Target, a glutaredoxin from Actinomycetota: MLDPDRYDQQAIEIVFVTSPRCHFCRDASELLEDLGDPYALNVREVALESVEGVAIASRFRVPFPPVLLIDGNYFGHGRISRRKLTKALDAIVGAEVAK

Starting design, an 88-residue minibinder: SEAEEERELINSAGYAIMDVIGEGDDDEYQRKVAKVAKKLVKKVKKEFEKEEGMPASNIDKFYEYFKKVAKKNKDYIKKLIKKAKVDD

The site included a target stretch from Pro20 to Arg26, a hydrophobic patch at Pro63 and Phe64, and a strand and loop from Tyr74 to Ser81. The binder approached it with three helices and their adjoining loops. Nothing was measured: every structure and outcome here came from a predictive model. Each variant was built on the best design so far and compared with it, and all mutations were in the binder.

Asp25Asn made the starting design a better predicted binder. In the loop after helix 1, aspartate had touched target Arg79, hydrogen-bonded to Ser81 and formed a salt bridge with Lys84. Neutral asparagine retained only the Arg79 contact, while binder Gln30 gained one with target Phe64. The lost salt bridge was evidently dispensable, though the reason for the gain was unclear. Asn25 was carried forward.

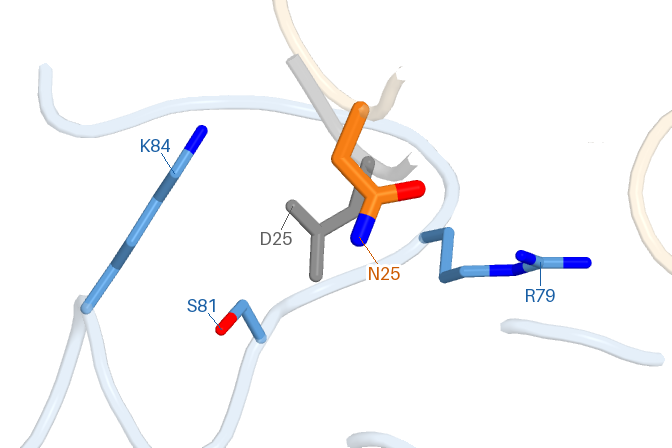
Asp25Asn near target Arg79, Ser81 and Lys84, with the old side chain gray, the new one orange and target residues blue. These views use one predicted model apiece and draw its polar contacts as dashes; the text follows the consensus of the predictions, so the two can differ.

Glu8Tyr with Asp87Asn also gave a better predicted binder. On helix 1, a salt bridge to target Arg21 gave way to a tyrosine lying against Pro20 and Arg21, both plausible partners for a flat aromatic ring. In the tail, Asn87 made a new backbone hydrogen bond to target Arg61. Either mutation could have helped, and both were kept.

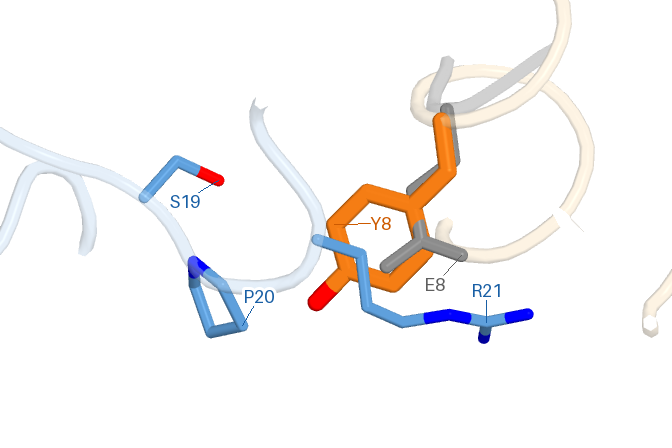
Glu8Tyr beside target Ser19, Pro20 and Arg21.

The pair Tyr15Leu and Gln30Met produced a far poorer predicted binder, which could not be placed reliably on the target. On helix 1, Tyr15 had nestled among target Cys22, His23, Phe24 and Phe64 and hydrogen-bonded to the Pro65 backbone. On helix 2, Gln30 had bonded to the backbone of target His77 and Arg79. Neither replacement side chain could supply such bonds, a possible reason for the decline.

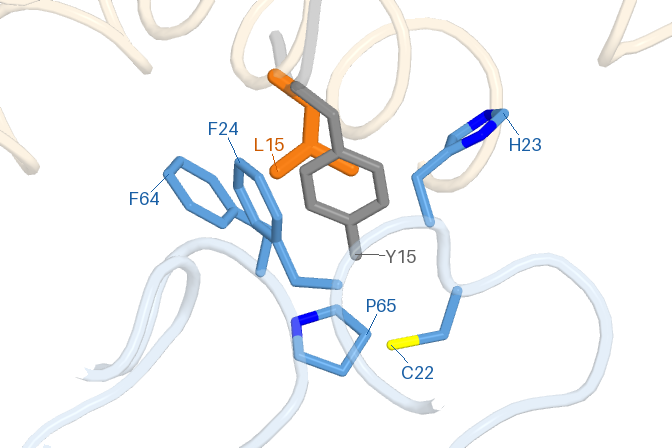
Tyr15Leu among target Cys22, His23, Phe24, Phe64 and Pro65.

With Asp60Ala alone, the design became a much poorer predicted binder. This helix 3 aspartate had hydrogen-bonded to target His23 and paired with the positive charge of Arg26. Alanine made no lasting contact, and binder Tyr8 and Tyr15 also lost part of their packing, suggesting that the carboxylate helped seat the wider interface.

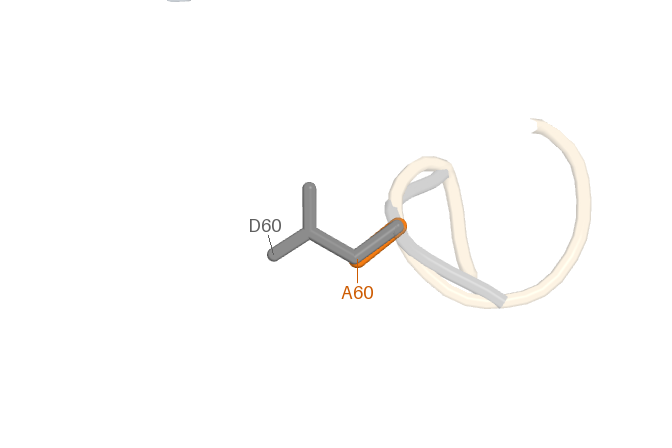
Asp60Ala, with the earlier binder superposed on the variant's pose.

Tyr8Glu plus Tyr63Met yielded a poorer predicted binder. Glu8 recovered its salt bridge to target Arg21 but did not cover Pro20. On helix 3, methionine touched target His23 as tyrosine had, while binder Tyr15 lost its hydrogen bond to the target backbone. Two rings had gone at once, so the cost could not be assigned to either.

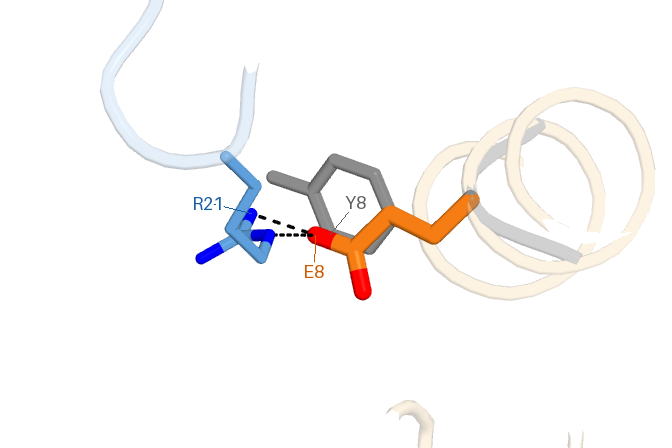
Tyr8Glu near target Arg21, with the earlier binder superposed on the variant's pose.

A far poorer predicted binder resulted from Asn25Gln and Gln30Leu. Position 25 only grazed the target before and after. Leu30 still touched target His77, but lost the Phe64 contact and the hydrogen bonds to the His77 and Arg79 backbone. Exposed backbone needs a polar partner, making the loss of Gln30 the likelier cause, although it was not tested alone.

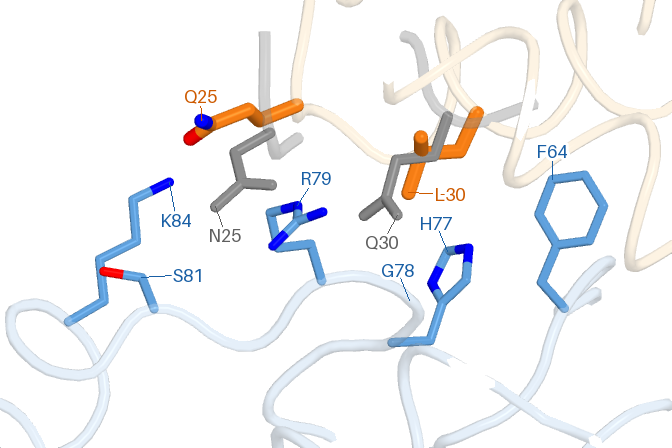
Gln30Leu and Asn25Gln with target Phe64, His77, Gly78, Arg79, Ser81 and Lys84.

Ala34Leu combined with Tyr63Trp likewise made a much poorer predicted binder. Both larger side chains kept the same target neighbors: Pro63 and Phe64 for position 34 on helix 2, and His23 for position 63. Meanwhile, binder Asn11 came away from target Phe64, and binder Arg31 lost its bond to the Phe60 backbone. Extra bulk at either position may have pried open an already close fit.

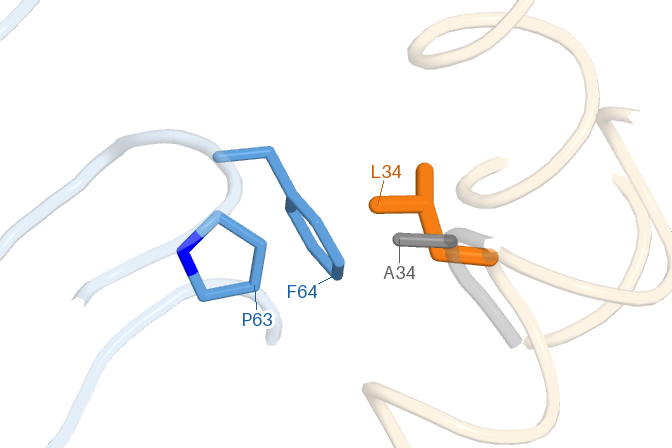
Ala34Leu against target Pro63 and Phe64.

Tyr63Ser, on its own, left a far poorer predicted binder. The tyrosine had rested against target His23, whereas serine made no steady contact. A hydroxyl alone was therefore no substitute, which suggested that the ring's reach and surface mattered.

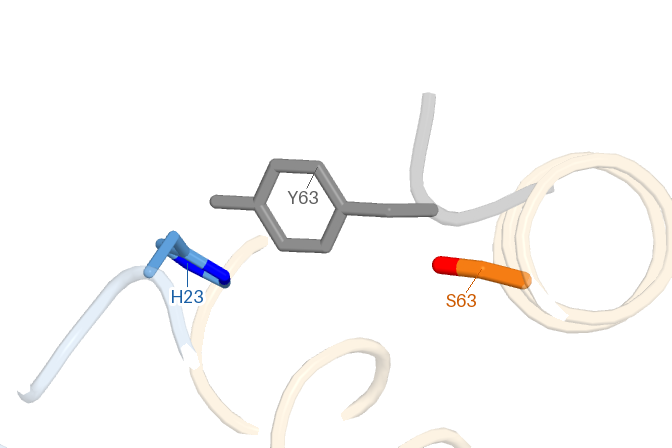
Tyr63Ser beside target His23.

The variant with Tyr8Glu and Ser12Ala was a poorer predicted binder. Glutamate again traded packing against target Pro20 and Arg21 for a salt bridge. One helical turn away, alanine gave up serine's faint contacts with target Arg21 and His23. Since both variants that restored Glu8 had declined, the ring seemed preferable to the charge, although each included another mutation.

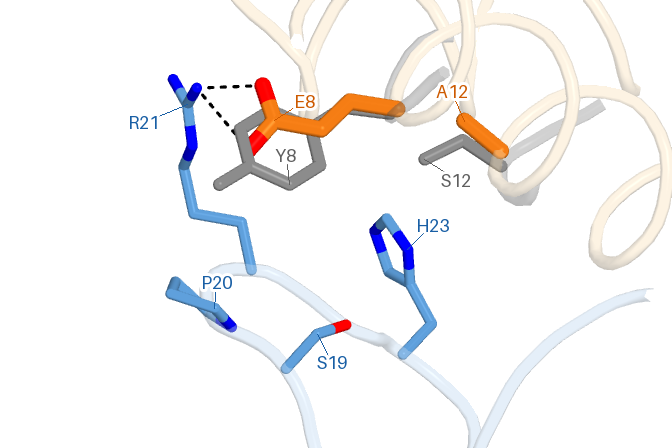
Tyr8Glu and Ser12Ala near target Ser19, Pro20, Arg21 and His23.

Asp60Gly gave a much poorer predicted binder. As with alanine, the links to target His23 and Arg26 vanished, and binder Tyr8 and Tyr15 lost some packing. Glycine can weaken a helix, but helix-friendly alanine had also fared badly, so the missing carboxylate was the simpler explanation.

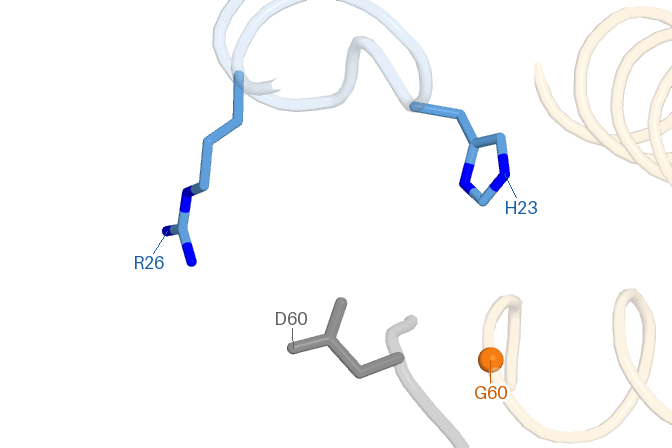
Asp60Gly with target His23 and Arg26.

Together, Tyr15Trp and Ile59Leu made a far poorer predicted binder. Tryptophan preserved tyrosine's contacts, including the bond to the target Pro65 backbone, and reached Arg21 as well. On helix 3, Leu59 touched target Arg21 just as isoleucine had. However, binder Tyr8 left target Pro20 and Arg21, so either new shape may have disturbed that corner. Additional contacts at one position did not guarantee a better interface.

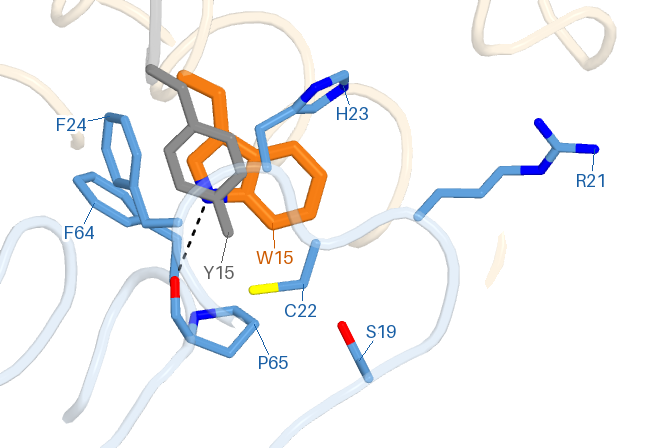
Tyr15Trp among target Ser19, Arg21, Cys22, His23, Phe24, Phe64 and Pro65.

Glu4Lys with Ala13Gly produced a better predicted binder. Neither helix 1 position touched the target steadily, before or after. Elsewhere, binder Asn25 gained a hydrogen bond to the target Arg79 backbone, and binder Asn87 lost its bond to Arg61. The contacts offered no direct explanation for the improvement. Both mutations joined the best design so far.

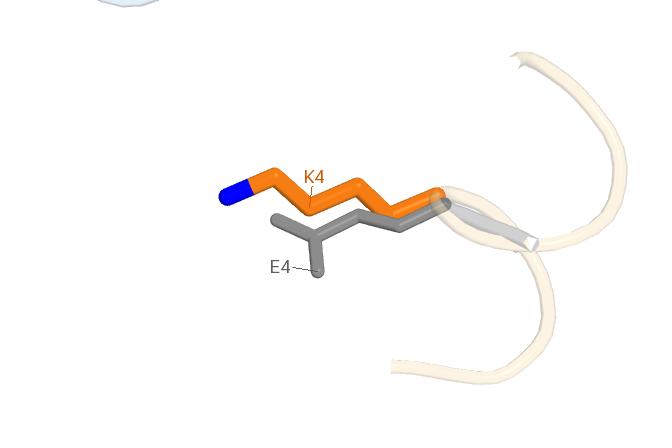
Glu4Lys on the binder's first helix.

The neighboring charge reversal, Glu5Lys, made a much poorer predicted binder. This position also had no steady target contact in either form, though binder Asn25 lost its new backbone bond and binder Arg31 stopped leaning on target Arg61. The cause was unclear, but adding positive charge to this end of the helix was no general recipe.

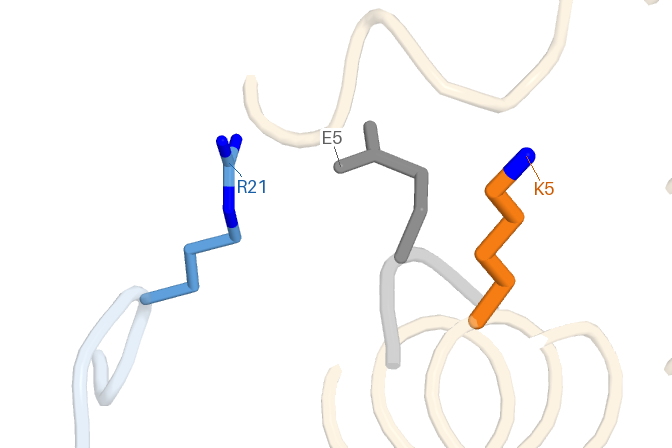
Glu5Lys with target Arg21.

Tyr15Glu was a poorer predicted binder. Glutamate stayed against target His23 and Phe24, hydrogen-bonding to their backbone and to the His23 side chain, but gave up Cys22, Phe64 and the Pro65 bond. The new polar contacts apparently could not make up for a ring that had bridged both sides of the pocket.

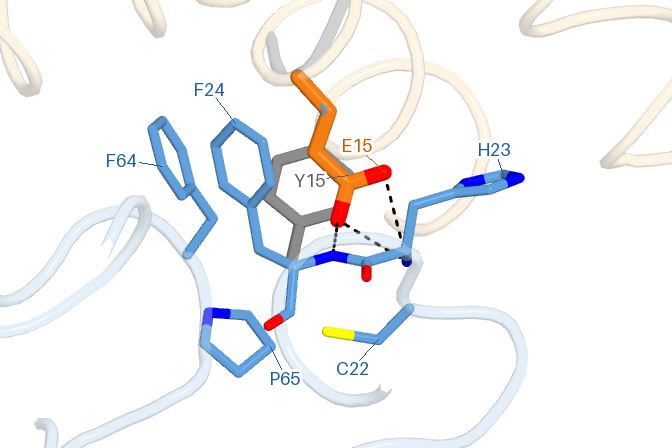
Tyr15Glu among target Cys22, His23, Phe24, Phe64 and Pro65.

Met18His and Ser57Glu led to a far poorer predicted binder. On helix 1, methionine had spanned target Phe24 and Arg79 and made a backbone hydrogen bond to the latter, whereas histidine merely touched Arg79. Loop position 57 kept its backbone bond to target Arg21. This pointed to the loss of methionine's flexible, nonpolar chain, without ruling out a cost from Glu57.

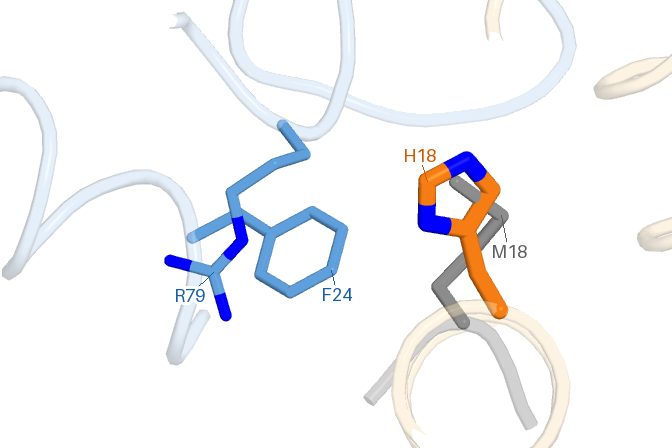
Met18His near target Phe24 and Arg79.

With Tyr15Phe and Asp19Lys, the design was again a much poorer predicted binder. Phenylalanine retained the ring contacts but had no hydroxyl to bond with the target Pro65 backbone. A turn farther along helix 1, lysine only brushed target Phe24, which aspartate had lain against, and brought positive charge toward an arginine-rich surface. Either change could have been responsible.

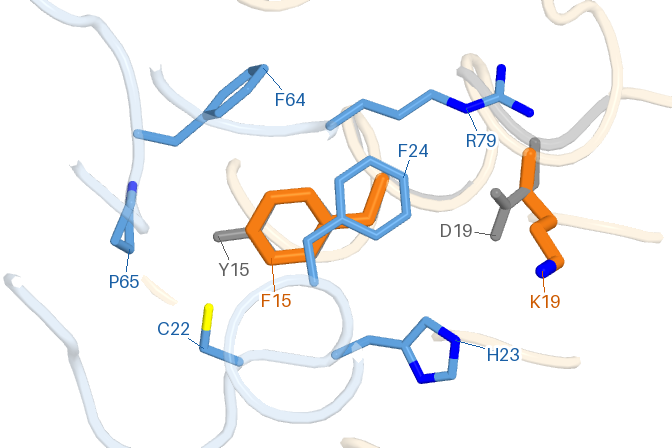
Tyr15Phe and Asp19Lys with target Cys22, His23, Phe24, Phe64, Pro65 and Arg79.

Ser57Gln was about as good a predicted binder as the best design so far, and was not adopted. Serine's backbone hydrogen bond to target Arg21 dwindled to a light touch with glutamine, suggesting that this loop contact contributed little.

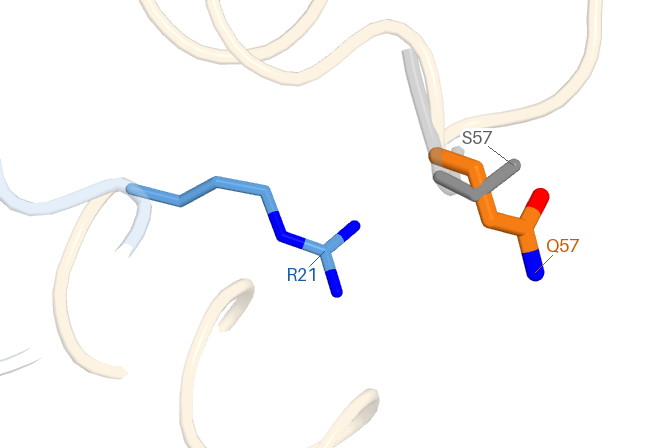
Ser57Gln beside target Arg21.

Asn11Leu paired with Asp27Met gave a far poorer predicted binder, whose position on the target was too uncertain to interpret. On helix 1, Asn11 had touched target Phe64. On helix 2, Asp27 had hydrogen-bonded to target Tyr74 and His77, a role methionine was ill suited to fill. That loss was a plausible cause, but could not be separated from the effect of Leu11.

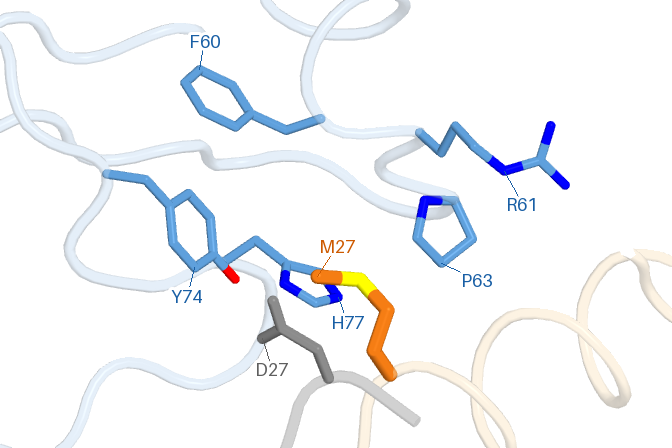
Asp27Met with target Phe60, Arg61, Pro63, Tyr74 and His77.

The best design overall carried Glu4Lys, Glu8Tyr, Ala13Gly, Asp25Asn and Asp87Asn. It was a far better predicted binder than the start, with a confidently modelled interface.

Final design: SEAKEERYLINSGGYAIMDVIGEGNDDEYQRKVAKVAKKLVKKVKKEFEKEEGMPASNIDKFYEYFKKVAKKNKDYIKKLIKKAKVND

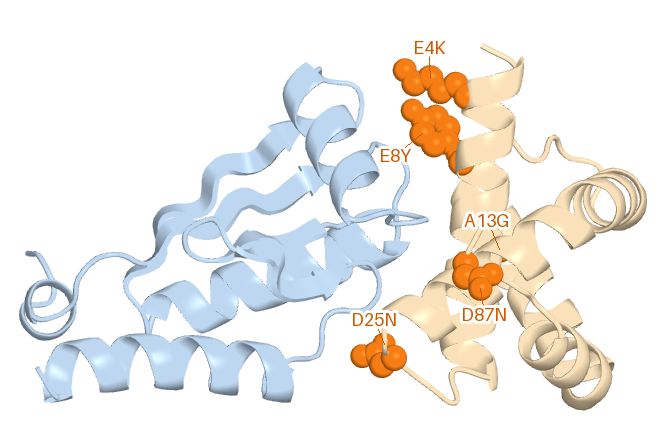
The final complex, with the target pale blue, the binder pale orange and side chains that differ from the start shown as orange spheres.

For this target, the predictions favored well-fitted rings supported by precisely placed polar groups. Single mutations gave the clearest evidence. The binder did best with Tyr15 between target Phe24 and Phe64, bonded to the Pro65 backbone; with Asp60 engaging target His23 and Arg26; and with Tyr63 against target His23. At position 25, neutral asparagine beside target Arg79 was preferred to aspartate.

Paired mutations gave more tentative support for an aromatic ring at binder position 8 over target Pro20 and Arg21, flexible Met18 across target Phe24 and Arg79, and small Ala34 against target Pro63 and Phe64. They also favored keeping the binder's hydrogen-bonding Asp27 and Gln30 along the target's Tyr74 to Arg79 segment. The predictions argued against replacing those polar groups with hydrophobic ones, enlarging side chains that already fitted, introducing lysine at position 5, or assuming that every available salt bridge was worth making.